The site on this bacterial peptidoglycan endopeptidase poses a problem of mixed chemistry. Short strands and their flanking loops display aromatic and aliphatic side chains alongside histidine, asparagine and arginine, so a binder has to cover nonpolar surface while accommodating the polar groups beside it.

Target sequence: MTFAVHKTLSVAGALLAGLLLSSCSSTSQQVEAPARLPAYHFVPGKTAVLHNGKAIPPRNAPAQVKRAIAAANSLVNKPYRLGGGHRKHYDSHYDCSGSTSFVLKEAGLLTSTRHSKLFLNYGQKGAGDWISVYAKNGHVFMVICGLRFDTTGSGRRGEGPRWRVDGRNARNFLVRHPTGL

Starting design, a 75-residue minibinder: MEEDSSDYKVTQDGNKVKVTSPTGSTVTVTLKDKDKYYEAEMTLKDGSDGKKVNVVLVFNEETKKWDAHVFKKKN

Folding the sequences together gives this model.
Amino acid sequence: MTFAVHKTLSVAGALLAGLLLSSCSSTSQQVEAPARLPAYHFVPGKTAVLHNGKAIPPRNAPAQVKRAIAAANSLVNKPYRLGGGHRKHYDSHYDCSGSTSFVLKEAGLLTSTRHSKLFLNYGQKGAGDWISVYAKNGHVFMVICGLRFDTTGSGRRGEGPRWRVDGRNARNFLVRHPTGL
Amino acid sequence: MEEDSSDYKVTQDGNKVKVTSPTGSTVTVTLKDKDKYYEAEMTLKDGSDGKKVNVVLVFNEETKKWDAHVFKKKN
């Protein structure tokens, strides 16, 4: 909410012709992803390194970020299934939002599993310093320490969430991040 | 920076791990405590006017050896 946002605004005992109070939407403006997310590039001290299919966090990453990376690493070889990770936290298959929810829950950054649409209002708007969540209706993925964790991209049919170094089309995604990260 | 680790060699002598580029440039990291991750910078001596690369050493628990990941700027 904000109501039409005028409420703080003038305390008037009903006086003014044509001057009834009004409000703006209380929803803050969203931040759109760039049309194309670039490929991975290494930044000393800030980016994770991809090693044998798993991400290795930089030494100084916050503890919650290291937990998120460890959680994501545990899903790397799990296959994709629509609805995977939604009925069970520990599942044999994960979909895009199930895997994103798993990672954030394991890091203490989300309390309940969300479908992709509900990530459109997760946390704070814009890219985070360490963790960014890119969401639209129908898909969600993460970038953690500069590495993309995503169920899409080149790979065998049925492959689930995995670390990616390629860029991707991000048109129509909004970007969000957990508070403080 | 993009990863290009091709033909870099890693050798170890005691607590010193040395990374050698294809053209013979080196950087040596001294292992401390039980750390399993190191970052270093290597200056290449191959006529690229002191071009620098970033080296990340990660301990490979399966092989019990150090692996190098080498990152270069594009172009």
């Amino acid at each position: 909410m904000t109501f039409a946002v005028h409420k703080t605004l003038s305390v008037a005992g009903a006086l003014l012709a044509g001057l009834l109070l009004s409000s703006c939407s209380s929803t803050s403006q969203q931040v759109e992803a760039p049309a194309r997310l670039p490929a991975y590039h290494f930044v000393p001290g800030k980016t994770a390194v991809l090693h044998n299919g798993k991400a290795i966090p930089p030494r100084n990453a916050p503890a919650q970020v290291k937990r998120a990376i460890a959680a994501a690493n545990s899903l790397v070889n799990k296959p994709y299934r629509l609805g995977g990770g939604h009925r069970k936290h520990y599942d044999s298959h994960y979909d895009c939002s199930g895997s994103t929810s798993f990672v954030l829950k394991e890091a203490g950054l989300l309390t309940s599993t969300r479908h992709s649409k509900l990530f459109l209002n997760y946390g704070q708007k814009g890219a985070g310093d360490w963790i960014s969540v890119y969401a639209k209706n129908g898909h969600v993925f993460m970038v953690i320490c500069g590495l993309r964790f995503d169920t899409t991209g080149s790979g065998r049919r049925g492959e689930g969430p995995r670390w990616r170094v390629d860029g991707r089309n991000a048109r129509n995604f909004l970007v969000r991040h957990p508070t403080g990260l | 920076m993009e990863e290009d680790s091709s033909d870099y060699k890693v050798t170890q002598d005691g607590n010193k791990v040395k990374v050698t580029s294809p053209t013979g440039s080196t950087v040596t990291v001294t292992l401390k405590d039980k750390d399993k991750y190191y970052e270093a910078e290597m200056t290449l001596k191959d006529g690229s006017d002191g071009k620098k690369v970033n080296v990340v050493l990660v301990f490979n628990e399966e092989t019990k050896k150090w692996d190098a990941h080498v990152f270069k700027k594009k172009n």

All structures and binding effects described here are computed rather than measured, and they may be mistaken. The binder faces the target mainly with strands 4, 5 and 6. Each round in this ranked series makes a variant of the best design so far and is compared with it.

## Round 1: D35R

Binder loop residue D35 lies against target R59 and forms a salt bridge with it. With D35R, the modelled interaction gets much weaker, and no reliable bound arrangement emerges. Reversing the charge probably turns attraction to R59 into repulsion. D35 stays.

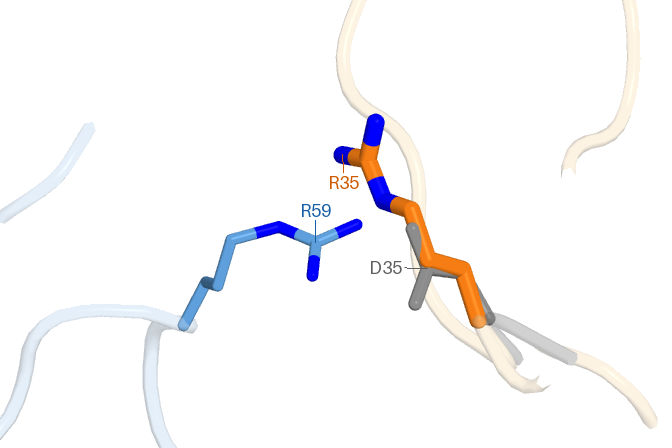
D35R is overlaid on the earlier design's pose near target R59, with the old side chain gray, the new one orange and the target residue blue. Only one of the repeated predictions is pictured each time, with dashes for its possible hydrogen bonds; only those that persist from model to model count as bonds in the text.

## Round 2: V56E

V56E replaces a strand 5 valine that rests on target F42 and V49. The substitution is predicted to be very harmful and is dropped. The binder can no longer be placed with confidence, plausibly because a carboxylate would shed water against this nonpolar patch without gaining a polar partner.

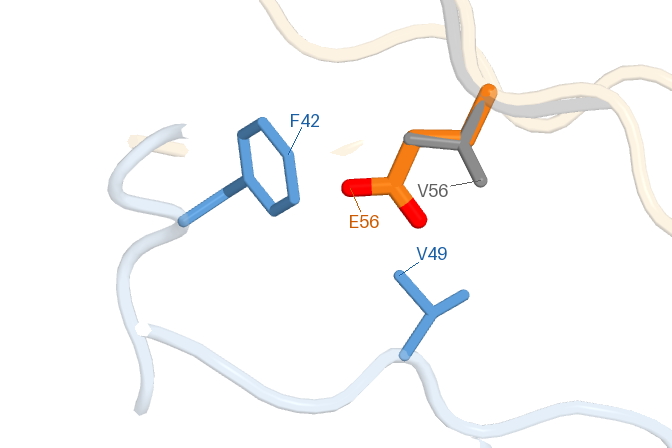
V56E is overlaid on the earlier pose beside target F42 and V49.

## Round 3: V58I

Further along strand 5, V58I alters a valine that contacts target H51 and I56. The change is computed to be favorable, and this variant becomes the best design so far. Isoleucine keeps both contacts and also reaches target V49. Its extra carbon likely fills spare space while preserving the beta branching that suits a strand.

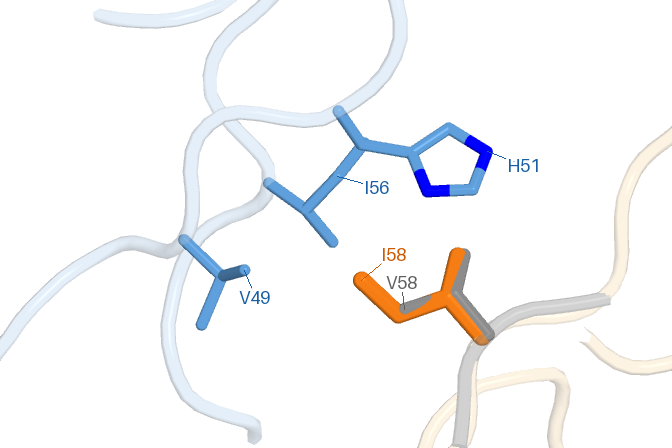
V58I is shown with target V49, H51 and I56.

## Round 4: M1Y, Y38E, N54I and H69F

Binder M1 touches target F42 and P44, and its backbone hydrogen-bonds to that of F42. Y38 on strand 4 only grazes target R59, and N54 on strand 5 meets F42. H69 on strand 6 lies against target V49 and H51, hydrogen-bonding to the latter.

Together, the substitutions make the modelled interaction far weaker, and none is kept. No dependable complex is available to inspect. Phenylalanine cannot reproduce the H69 hydrogen bond, but the loss cannot be assigned to any one change.

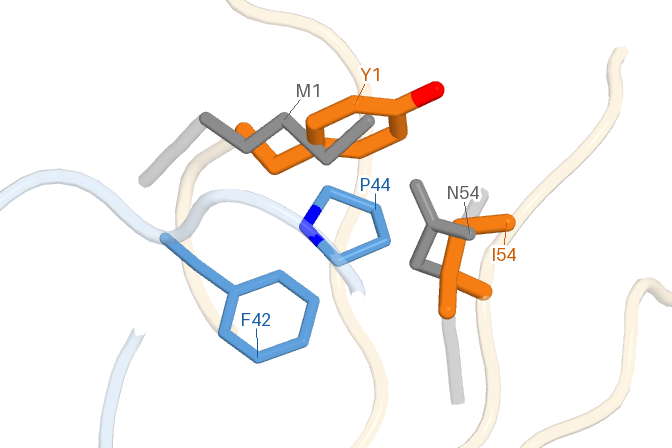
M1Y and N54I are shown with target F42 and P44.

## Round 5: E39Y

On binder strand 4, E39 contacts target P44 and hydrogen-bonds to the backbone of G45. E39Y is computed to be strongly unfavorable, so glutamate remains. The binding geometry becomes uncertain, perhaps because a bulky, rigid ring cannot meet the loop backbone as the carboxylate does.

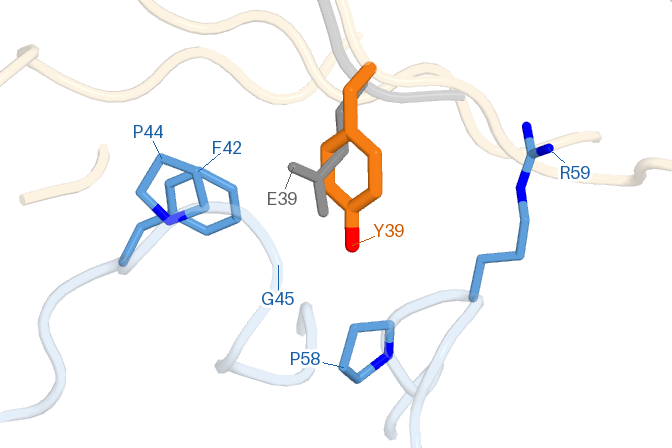
E39Y is overlaid on the earlier pose near target F42, P44 and G45.

## Round 6: Y37L, N54A, D67H and F71Y

Binder Y37, on strand 4, rests on target I56 and P58 and has a hydrogen bond involving backbone with R59. Binder N54 touches target F42. On strand 6, D67 contacts target H51, while F71 covers target F42 and V49.

This combination is predicted to be very harmful and is set aside. It yields no convincing bound structure, and the contributions of the individual substitutions cannot be separated.

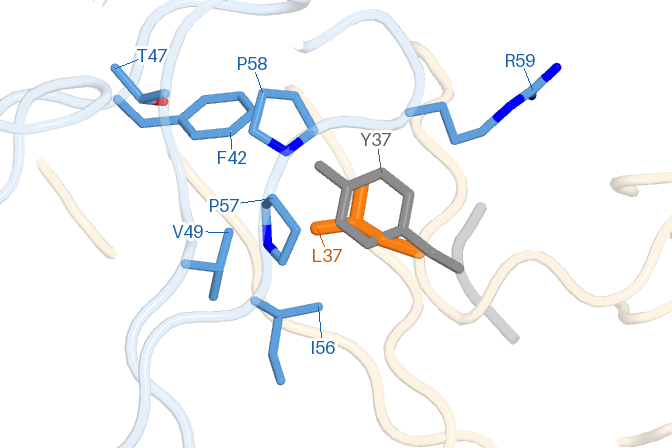
Y37L is shown among target residues including I56, P58 and R59.

## Round 7: F71S

F71S changes only the strand 6 phenylalanine that covers target F42 and V49. The modelled interaction weakens sharply, and F71 is retained. The variant has no well-defined placement, most likely because small, polar serine cannot replace the ring's broad nonpolar contact.

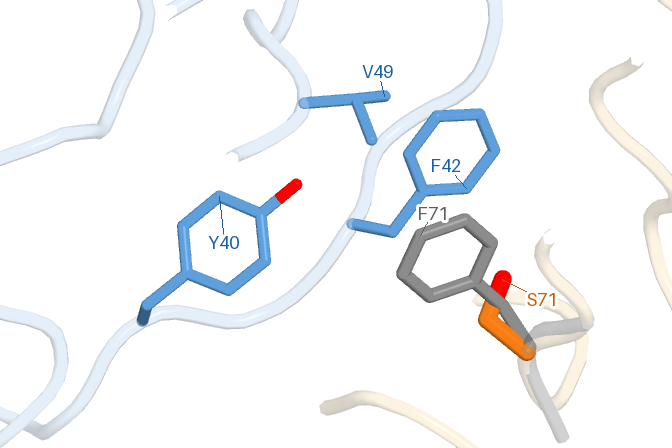
F71S is overlaid on the earlier pose with target Y40, F42 and V49.

## Round 8: M1F

At the binder's N terminus, M1 lies against target F42 and P44 and shares a backbone hydrogen bond with F42. M1F is predicted to be harmless but offers no clear gain, so methionine stays. Phenylalanine preserves the same contacts, suggesting that either side chain supplies adequate nonpolar surface.

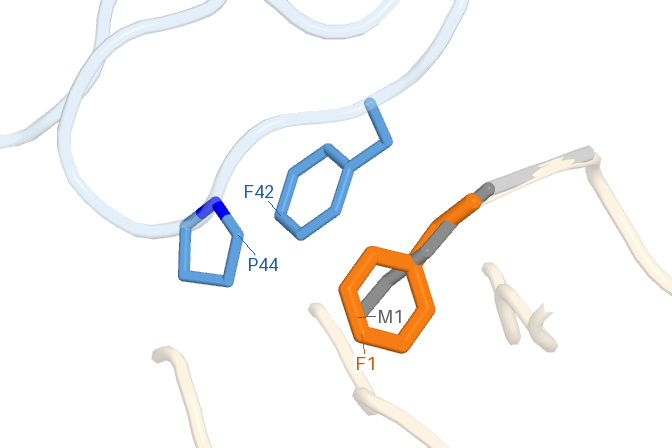
M1F is shown with target F42 and P44.

## Round 9: M1W

M1W puts a larger ring system in place of the same methionine beside target F42 and P44. It is computed to be unfavorable and is not adopted. The backbone hydrogen bond and the packing against F42 survive, but contact with P44 disappears. The indole may fit this spot less comfortably than methionine or phenylalanine.

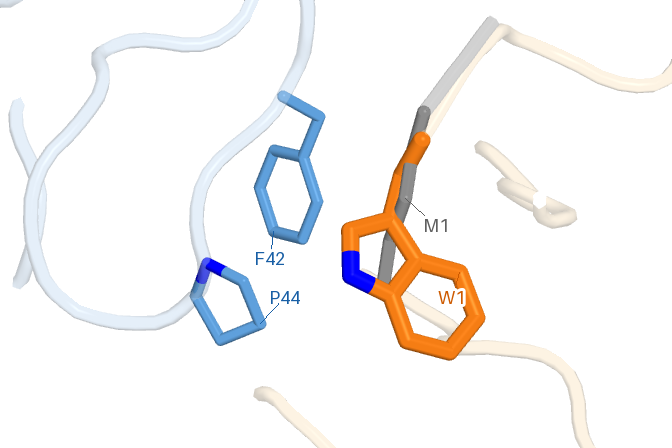
M1W is shown with target F42 and P44.

## Round 10: N54R

Binder N54, on strand 5, sits against target F42. N54R leaves the modelled interaction much weaker and is discarded. No trustworthy pose results. One plausible cause is the cost of bringing a charged guanidinium group against a largely nonpolar stretch of the target loop.

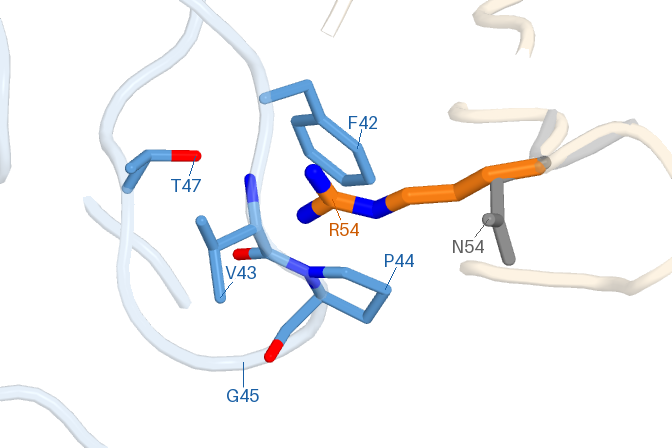
N54R is overlaid on the earlier pose near target F42, V43, P44, G45 and T47.

## Round 11: V53R

V53R replaces the neighboring strand 5 valine, which has no persistent contact with the target. The substitution is predicted to be helpful and joins V58I in the best design so far.

Arginine makes no lasting target contact either. Elsewhere, binder E2 now touches target H41 and hydrogen-bonds to it and to the F42 backbone, while binder M1 loses its packing against F42. The effect may be indirect, as local contacts do not explain it.

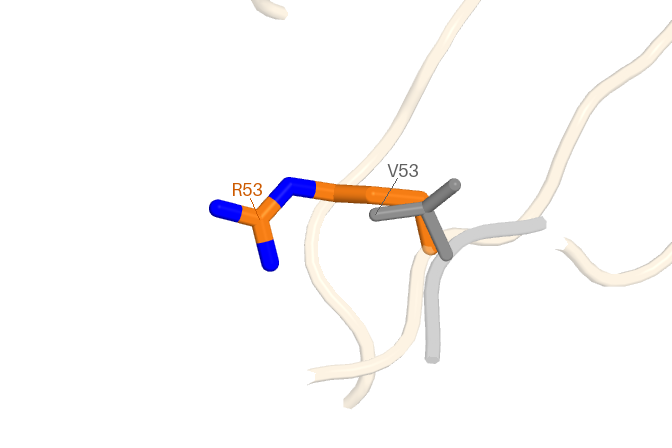
V53R is shown with no target residue close enough to draw.

## Round 12: Y37M, N54W, N60D and K74P

Binder Y37 contacts target I56 and P58 and hydrogen-bonds with R59, while binder N54 now touches target F42 and P44. N60 on strand 5 only brushes target H51 and N52, and K74, in a binder loop, rests on target H41.

With all four substitutions, the modelled interaction gets stronger, and the set is carried forward. D60 hydrogen-bonds to H51 and N52, and W54 lies against F42 and P44. M37 keeps the contacts with I56 and P58 but loses the bond to R59, while P74 has no steady partner.

Binder D33 gains a salt bridge to R59, and binder D35 and E39 gain packing against R59 and F42, respectively. The recent E2 contacts disappear. The new polar bonds and the broad indole surface may outweigh the losses, although this round isolates no single contribution.

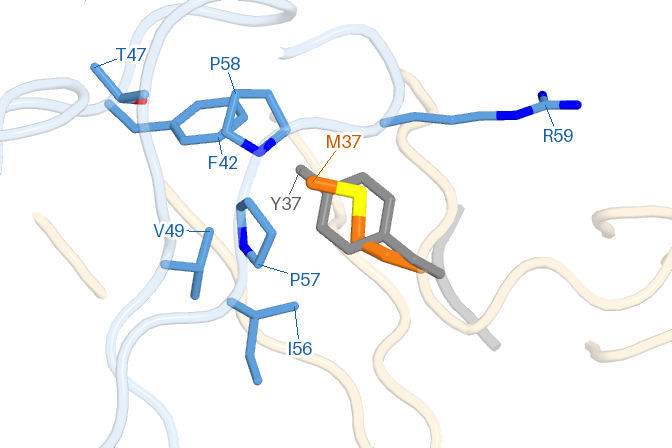
Y37M is shown among target residues including I56, P58 and R59.

## Round 13: D60L

D60L exchanges the binder aspartate that hydrogen-bonds to target H51 and N52 for a nonpolar residue. The result is computed to be highly unfavorable, so D60 stays.

Leucine touches H51 but makes neither bond. Binder M37 gains contact with target V49 as binder V56 loses it, and the bonds from binder D33 and E39 to target R59 and G45 vanish. The aspartate's hydrogen bonds probably help to align the wider interface.

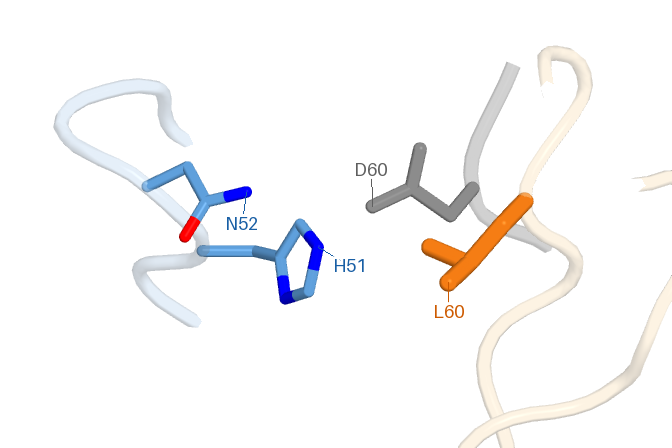
D60L is shown with target H51 and N52.

## Round 14: D33E, E39I, I58V and H69S

Binder loop residue D33 pairs with target R59. Binder E39 touches target F42 and P44 and bonds to the G45 backbone. Binder I58 spans target V49, H51 and I56, while binder H69 contacts V49 and hydrogen-bonds to H51.

The set is predicted to be very harmful and is not kept. E33 loses the salt bridge, I39 retains the packing without the hydrogen bond, V58 no longer reaches V49, and S69 merely skims target V49 and L50. Binder M37 again gains contact with V49 as V56 loses it. Several of these losses could contribute.

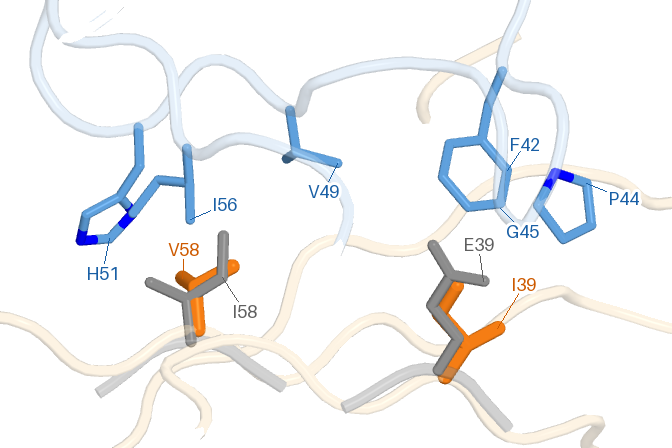
E39I and I58V are shown with target F42, P44, G45, V49, H51 and I56.

## Round 15: H69T

H69T replaces the strand 6 histidine that lies against target V49 and H51 and hydrogen-bonds to H51. The modelled interaction becomes far weaker, and histidine is retained.

Threonine contacts only V49. Binder M1 regains contacts with target F42 and P44, but binder E39 stops packing against them and D33 loses its salt bridge. Threonine is probably too short to engage H51, consistent with the sparse contacts of serine in round 14.

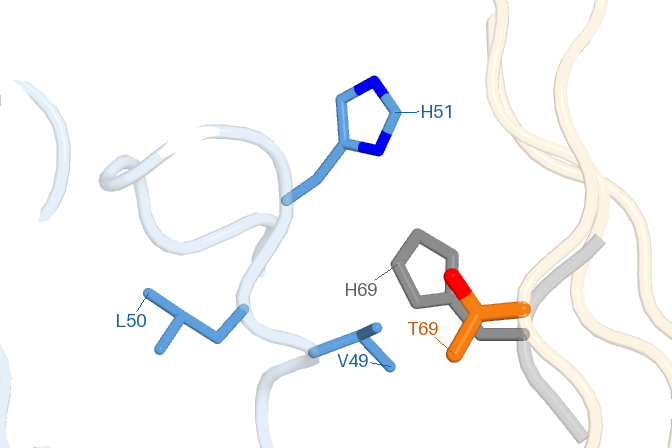
H69T is shown with target V49, L50 and H51.

## The resulting design

The overall best is the round 12 variant, which carries Y37M, V53R, N54W, V58I, N60D and K74P. Its modelled interaction is far stronger than that of the starting design, and its interface is predicted with confidence.

Final sequence: MEEDSSDYKVTQDGNKVKVTSPTGSTVTVTLKDKDKMYEAEMTLKDGSDGKKRWVVLIFDEETKKWDAHVFKKPN

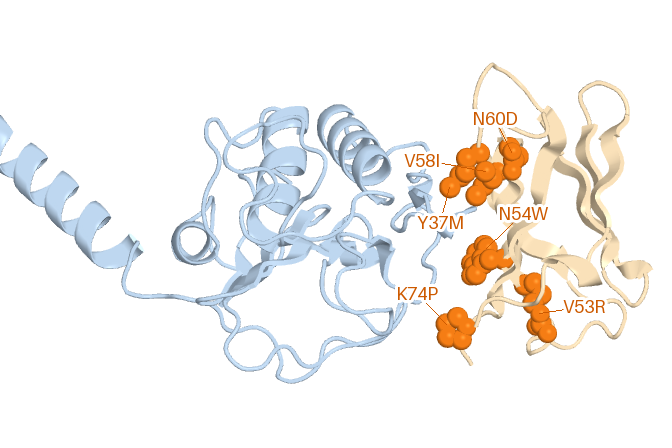
The final complex is shown with the target pale blue, the binder pale orange and side chains that differ from the start as orange spheres.

The predictions favor a continuous nonpolar face over target F42, V49 and I56, built from binder V56, isoleucine rather than valine at 58, and aromatic F71. Binder M37 and W54 extend this face to target P58 and P44, though their benefit is seen only within a group of substitutions. Arginine at binder position 53 is favored for unclear reasons, and position 1 accepts methionine or phenylalanine better than tryptophan.

Around that face, the predictions favor matched polar partners: aspartates at binder positions 35 and, less certainly, 33 for target R59, glutamate at 39 for the target G45 backbone, aspartate at 60 for target H51 and N52, and histidine at 69 for H51. They argue against positive charge facing R59, charged residues against the F42 and V49 patch, shrinking binder F71 or H69, and trading the hydrogen-bonding carboxylates for hydrophobic bulk.